# Designing a minibinder against a diguanylate cyclase

The target is a diguanylate cyclase, possibly a single domain of it, from Candidatus Atribacteria bacterium HGW-Atribacteria-1.

Target sequence: MLYLDVDKFKEINDTYGHKEGDRVLKEVAHLFKSTLREIDIICRIGGDEFLLIFPESSLNDVPLIRERLSKNLEKLSQSLNKPYKISFSIGLSVYDPFNPQPVEKLIHLADQRMYEDKNKKDEKHRKE

Starting binder sequence: SRALRRALHALRIALAAVSDPEQIAELERKFRRFARELSPEDREEFIRLMRERVRGARERRVLERVVRIIRRVPQ

The two are predicted to dock like this:
Amino acid sequence: MLYLDVDKFKEINDTYGHKEGDRVLKEVAHLFKSTLREIDIICRIGGDEFLLIFPESSLNDVPLIRERLSKNLEKLSQSLNKPYKISFSIGLSVYDPFNPQPVEKLIHLADQRMYEDKNKKDEKHRKE
Amino acid sequence: SRALRRALHALRIALAAVSDPEQIAELERKFRRFARELSPEDREEFIRLMRERVRGARERRVLERVVRIIRRVPQ
């Protein structure tokens, strides 16, 4: 499963208003629906957080899925022609049927990895 | 099929993660649609496996809700 957060979403709301932020979230949700297969599961967890579950994908498919999402997001960001760019922070967790764990633990692990990804991006920007 | 059983498991996970009523309704509709494609034997096998593996009170409540859904789906 992939846990995603829209980068700098609070800044979009603060700068351009909540109606623009809502539009961004709608466009992101449409991007997921157009990118993923019928069997894949798309959830919005919080204001700007999403959970994507891939029942028929392996760990080897994850780089391709991430690449497709990134390419389609770039196309979306360009087509919106806004003064801001839309990007994600992403965390991965994998369900092992031979060592089953509580769903809350799997979500927490993916969320933690997503948060670590977000922090690495923030550290790079601060090093300028 | 195996794909459909995995999809039902993924929908159970999603239902445990969301609280928005509109999303819950959408996920339940999708669960019902996929469950309809399973044989009665495969539906009962899904229930048995999930009851063995589900932990925690919230997940147990979600499981019982999806069990009611899958048992009401036409054959």

Every structure here is a computer model, and every effect on binding is predicted from those models rather than measured.

## Step 1: R12L, R58S, E59F

Together, these substitutions are predicted to be damaging. In the parent, binder E59 rests against target V103 and hydrogen-bonds to its backbone, while binder R12 and R58 only graze the target. Removing these charges makes the surface greasier, but the variant has no reliable binding pose, so no individual substitution can be blamed. The starting design remains the parent.

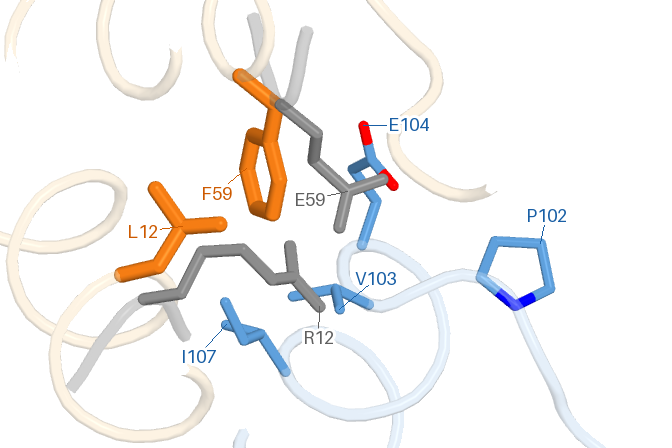
Binder substitutions E59F and R12L near target P102, V103, E104 and I107, with old side chains in gray, new ones in orange and target residues in blue. Each close-up shows one of several predicted models, with close polar atoms joined by dashes; a bond that most other predictions lack is treated as absent in the text.

## Step 2: R33E, F34M, E59F

This combination is expected to hurt badly. Binder R33 forms a salt bridge with target E38, and neighbouring F34 leans on target E38 and I39. Reversing the charge at 33 could turn attraction into repulsion, though the model finds no dependable placement in which to check this.

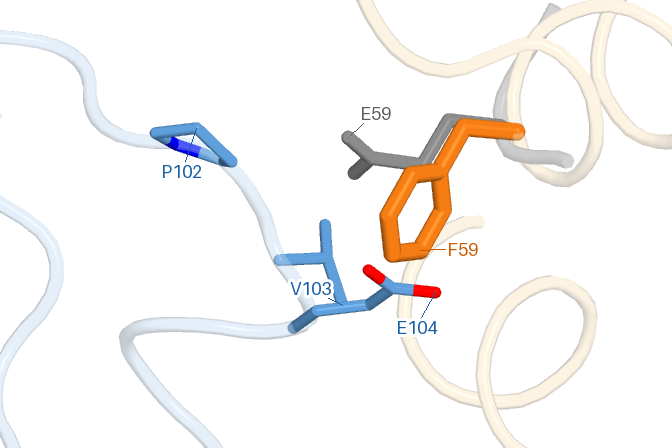
E59F near target P102, V103 and E104, with the variant overlaid on the parent's pose.

## Step 3: A3S, R6Y, Q23W

The modelled interface deteriorates sharply. In the parent, binder A3 and R6 meet target E56, the arginine through a salt bridge, and binder Q23 hydrogen-bonds to the backbone of target R44. Tyrosine cannot supply the charge, and tryptophan is much bulkier than glutamine. Either might help explain why the variant's docking is uncertain.

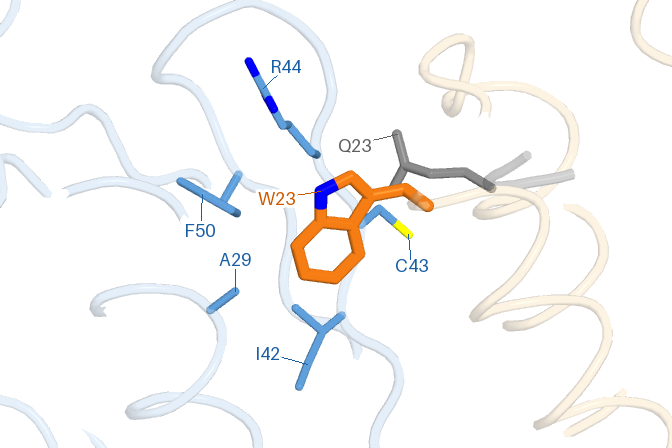
Q23W with target A29, I42, C43, R44 and F50.

## Step 4: A3I, L11Y, E59R

These changes are predicted to weaken binding. Binder L11 makes a hydrophobic contact with target I41, which a larger, more polar tyrosine may fit less well. The variant also adds bulk beside target E56 and reverses the charge facing target V103. Its pose is too uncertain to separate these effects.

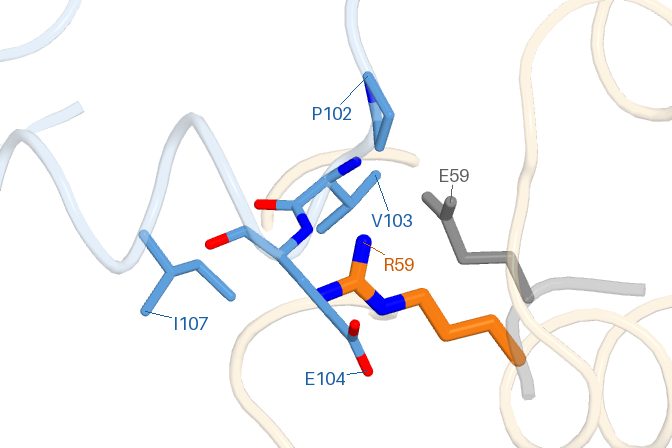
E59R near target P102, V103, E104 and I107, superimposed on the parent's pose.

## Step 5: A3E, A10P, E59L

The prediction is strongly unfavourable, and no trustworthy complex emerges. Binder A10 sits in the first helix, against target I53 and P55. Proline lacks the backbone NH that a helix needs, so it could distort this segment. A3E also puts a negative charge beside target E56, while E59L removes a polar group near target V103.

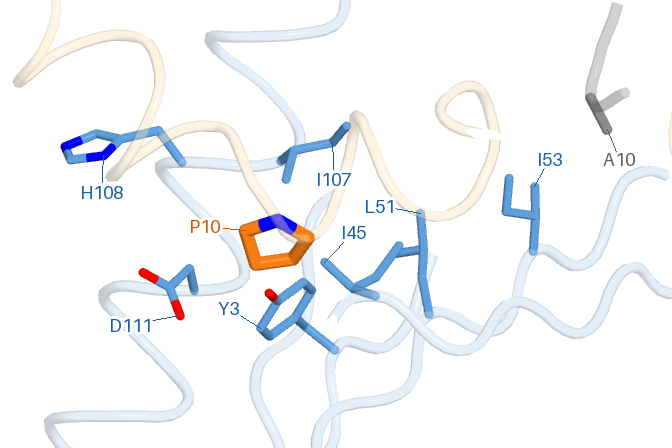
A10P laid onto the parent's pose, with target residues including I45, L51, I53 and I107.

## Step 6: A14L, L27D, E59Y

This trio is predicted to be very damaging. Binder A14 and L27 lie just at the edge of contact with target I41 and C43. Leucine at 14 may need more room than is available, and aspartate at 27 brings charge to a nonpolar patch. Both explanations are tentative, since the variant cannot be placed with confidence.

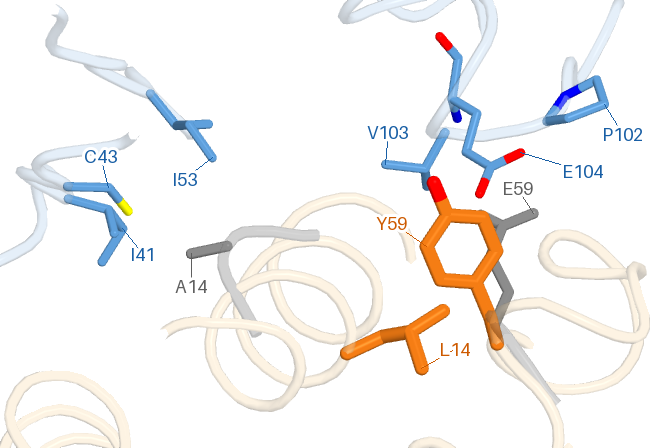
E59Y and A14L on the parent's pose, with target I41, C43, I53 and P102 to E104.

## Step 7: A10Y, I13M, R55L

A large loss of binding is predicted. In the parent, binder A10 and I13 both cover target I53, with I13 also reaching target V103, while binder R55 only brushes target P102. A tyrosine ring at 10 may crowd this hydrophobic patch, but there is no convincing pose to confirm it.

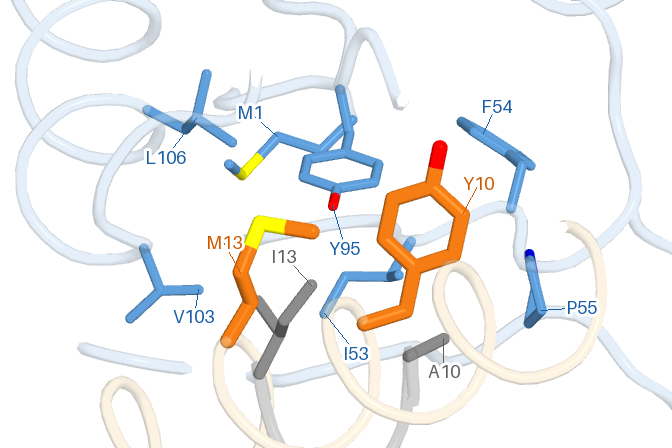
I13M and A10Y among target residues including I53, P55, Y95, V103 and L106.

## Step 8: I13G, R55I

The pair is expected to hurt severely, and the model no longer settles on a binding mode. Glycine removes the side chain that meets target I53 and V103, and it also tends to destabilize helices. Given how little binder R55 contacts the target, I13G is the likelier cause, though it is not tested alone.

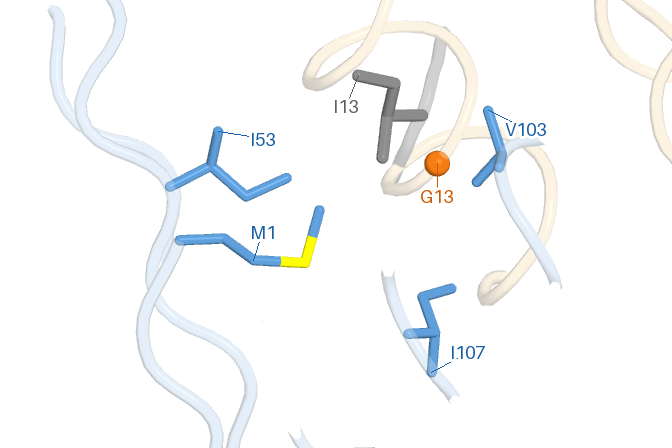
I13G near target M1, I53, V103 and I107, with the variant placed in the parent's pose.

## Step 9: R12W, Q23R, R33S

Here the modelled interface deteriorates. Serine is too short and uncharged to replace binder R33's salt bridge with target E38. Q23R places a positive charge beside target R44, and R12W adds a large ring near target V103. The resulting pose is unreliable, and the starting design is still the parent.

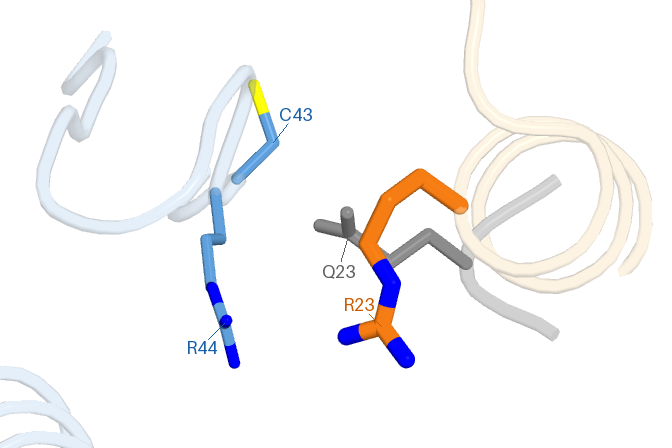
Q23R beside target C43 and R44.

## Step 10: F34H, V67I

These substitutions are predicted to be advantageous. Binder F34 leaned on target E38 and I39, whereas histidine only skims I39. Position 67 has no lasting target contact with either side chain. Binder K30 also loses its hydrogen bonds to the backbone of target E38 and D40, and binder A3 eases away from target E56.

The contacts therefore do not explain the gain. Both substitutions are carried into the new parent.

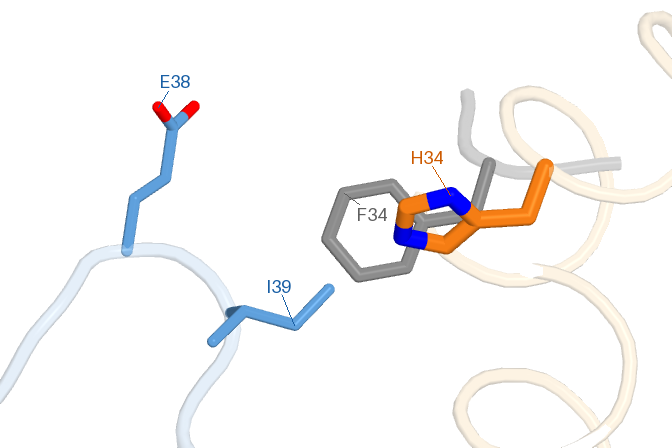
F34H beside target E38 and I39.

## Step 11: A3G, A17K, H34F

The modelled interface deteriorates drastically, leaving no credible pose. Binder A17 faces target I45, L51, V103 and I107 with little direct contact, and that hydrophobic setting would be a costly place to bury lysine. Glycine at 3 may loosen the helix, and H34F undoes part of the previous step, so the blame cannot be assigned.

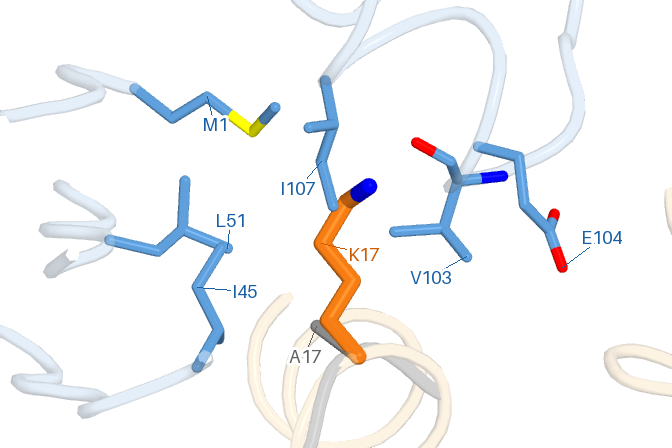
A17K overlaid on the parent's pose, with target residues including I45, L51, V103 and I107.

## Step 12: A3E, V18A, L27M

This set is predicted to be highly damaging. Binder V18, in the loop after the first helix, rests on target C43, and alanine would cover less of it. Glutamate at 3 again approaches target E56, while L27M alters a marginal contact with target I41. With the docking uncertain, lost packing and charge repulsion are only possibilities.

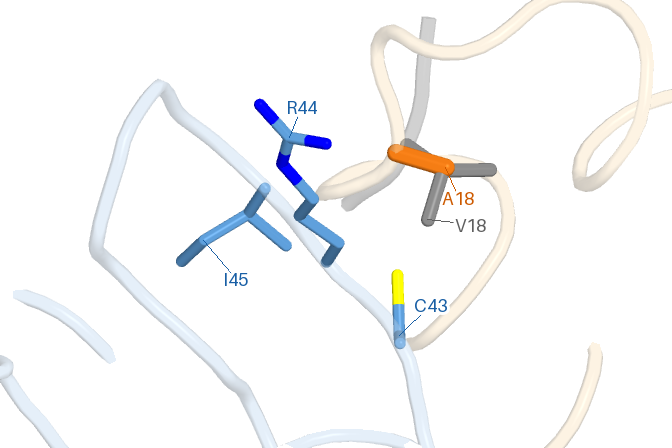
V18A near target C43, R44 and I45.

## Step 13: R5I, A7Y, E37G

The modelled interface improves. Binder A7 contacted target I39, and the tyrosine that replaces it spans both I39 and I41. An aromatic ring is a plausible way to cover more of these hydrophobic side chains, although binder R6 loses its contact with target P55.

Binder positions 5 and 37 make no consistent target contact before or after. A7Y offers the most visible explanation, but it is not isolated, and all three substitutions join the parent.

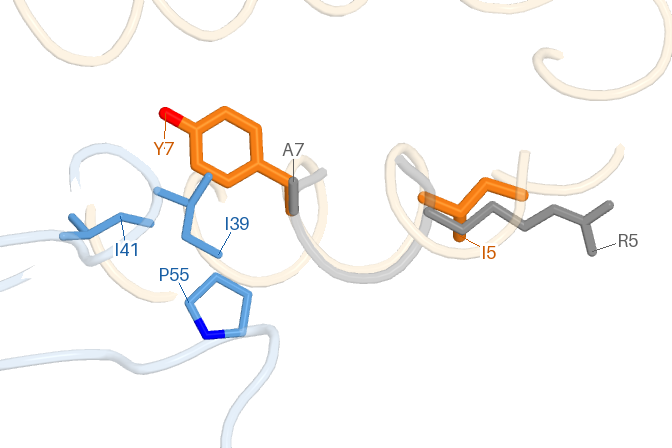
A7Y and R5I, with target I39, I41 and P55.

## Step 14: Y7R, A17G, R53M

These changes are expected to hurt. Arginine at binder position 7 leaves target I39 and I41 for P55 and a salt bridge with E56, while binder R6 loses its own bridge to E56. The variant thus appears to give up hydrophobic coverage merely to swap salt-bridge partners.

Binder G17 remains barely in contact, and M53 adds target Y95 to its contact with P100. Elsewhere, binder Q23 and E59 lose packing against target R44 and P102, respectively. The parent is unchanged.

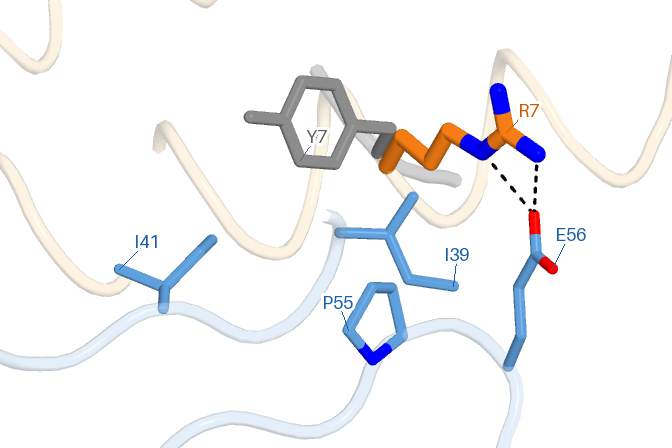
Y7R with target I39, I41, P55 and E56.

## Step 15: R43K, R58S, L63K

This combination is expected to help. Binder R58 hardly reached target E104, but the short serine hydrogen-bonds to it. Binder positions 43 and 63 stay out of steady contact.

New hydrogen bonds also appear along the first helix: from the backbone of binder R6 to target Y95, from binder H9 to the backbone of target P97, and from binder R12 to the backbone of target Q101. Binder Q23 and E59 lose some packing. This suggests a small repositioning toward the target's 95–102 loop.

R58S also appeared in step 1, in an unfavourable combination on another parent, so its value may depend on context. All three substitutions are kept.

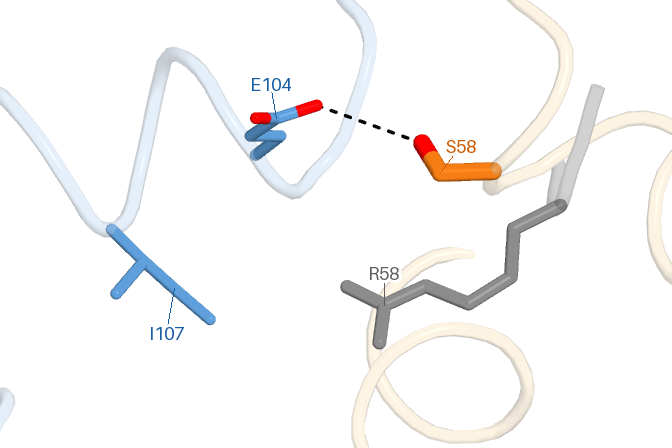
R58S beside target E104 and I107.

## Step 16: R6I, R53K, E59Y

The substitutions are predicted to be damaging. Binder I6 still meets target P55 and P97 and picks up F98, but loses the packing and hydrogen bond with Y95. Binder K53 stays on target P100 without arginine's hydrogen bond to N99. Binder Y59 keeps the bond to target V103 and adds contact with P102.

Binder R12 also loses its bond to target Q101, and H9 and I13 lose some packing. The added contacts apparently fail to make up for a looser hold on the loop.

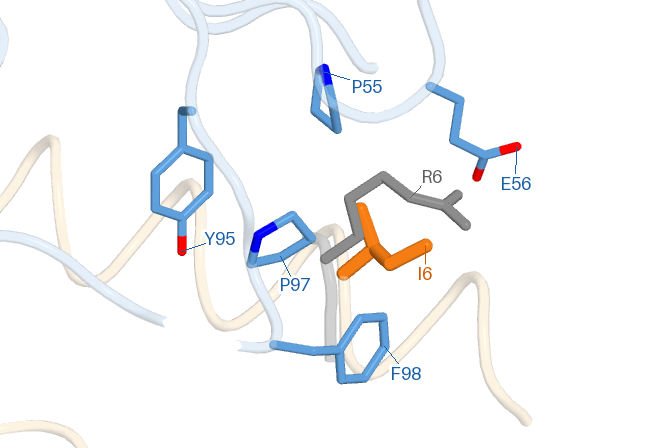
R6I with target P55, E56, Y95, P97 and F98.

## Step 17: R6Y, A10V, R12Y

The modelled interface deteriorates markedly. Of arginine's contacts at binder position 6, tyrosine retains only target P97. Binder V10 meets target I41 and I53 in place of P55, and Y12 loses the hydrogen bond to target Q101.

Binder H9 also lets go of target P97 and P100, and I5 of target F98. These losses along the first helix suggest that it has shifted away from the loop.

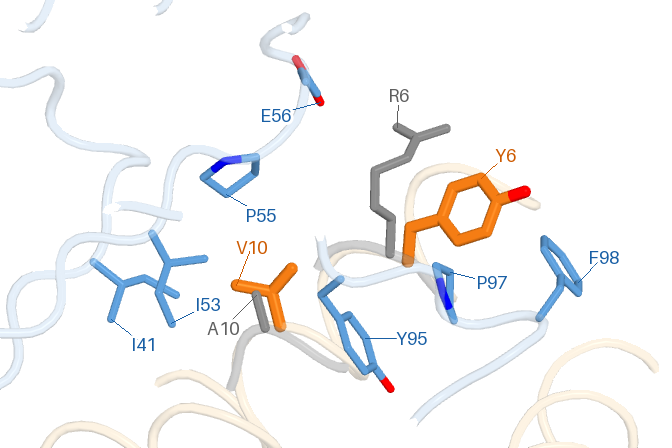
R6Y and A10V with target residues including I41, I53, P55, Y95 and P97.

## Step 18: R12L, E26Y

This pair is expected to hurt a great deal. Leucine cannot make binder R12's side-chain hydrogen bond to the backbone of target Q101, and it only grazes V103. Binder R6 loses its bond to target Y95, and H9 loses its bond to P97 and its contact with P100.

Binder position 26 has no steady target contact in either form. That points toward R12L, although an indirect effect of E26Y remains possible.

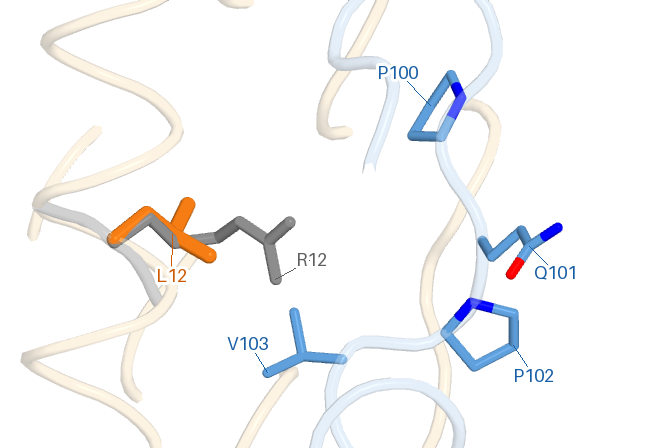
R12L near target P100, Q101, P102 and V103.

## Step 19: R12L, E59F

The predicted effect is damaging. Binder F59 spreads over target V103, E104 and I107 but gives up the hydrogen bond to V103. Binder L12 has no stable contact, and R6 and H9 suffer the same losses as in step 18.

There is some compensation: binder R6 gains a salt bridge with target D96 and contact with F98, and H9 bonds to target Y95. Still, the repeated losses with R12L suggest that the arginine helps hold this helix against the loop. The parent stays.

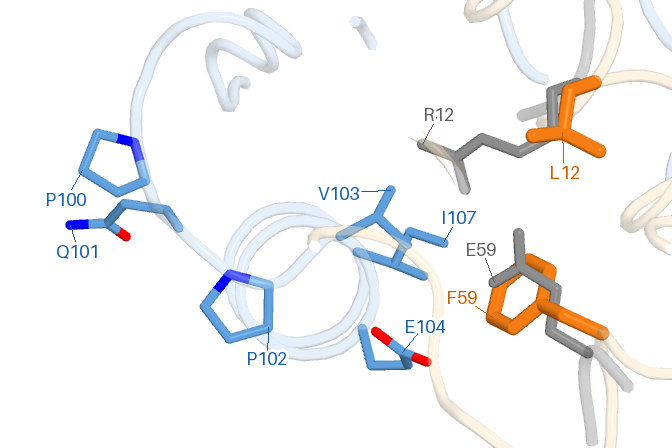
E59F and R12L with target P100 to E104 and I107.

## The best design and what the target wants

The best design is the one from step 15, predicted to bind far better than the start and modelled with a confident interface. It carries R5I, A7Y, F34H, E37G, R43K, R58S, L63K and V67I.

Final binder sequence: SRALIRYLHALRIALAAVSDPEQIAELERKFRRHARGLSPEDKEEFIRLMRERVRGASERRVKERVIRIIRRVPQ

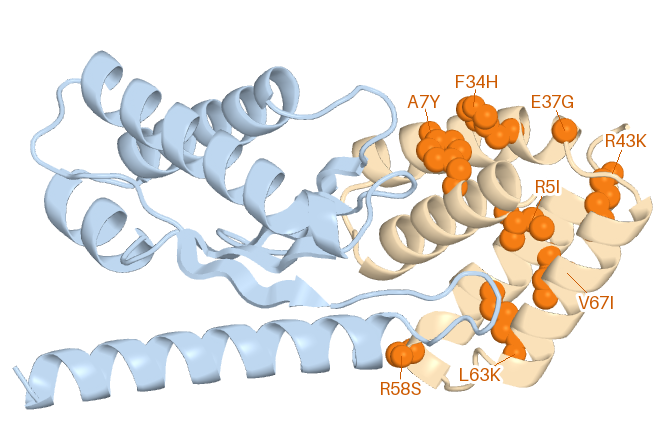
The final complex, with the target in pale blue, the binder in pale orange and side chains that differ from the start as orange spheres.

The predictions favour a first helix that covers the target's hydrophobic face. Binder Y7 lies across target I39, I41 and P55, L11 meets I41, and a small A10 fits against P55. Binder I13 reaches target I53, Y95, V103 and L106, with A16 also on V103. Just beyond the helix, binder V18 covers target C43.

Along the target's 95–102 loop, they favour packing combined with hydrogen bonds. Binder R6, H9, R12 and R53 bond to target Y95, P97, Q101 and N99, respectively, while binder R2, I5, L49 and V54 pack around target F98 and P100. Polar side chains also suit the edges, where binder Q23 bonds to target R44, S58 to E104 and E59 to V103.

The predictions disfavour variants that put hydrophobic or aromatic residues at binder positions 6 and 12, proline or extra bulk at 10, glycine at 13, or charge at 17 and 27. Every variant replacing E59 also scores below its parent. Because substitutions always come in groups, these are patterns rather than isolated effects, but they point toward covering the hydrophobic face while preserving the hydrogen bonds around it.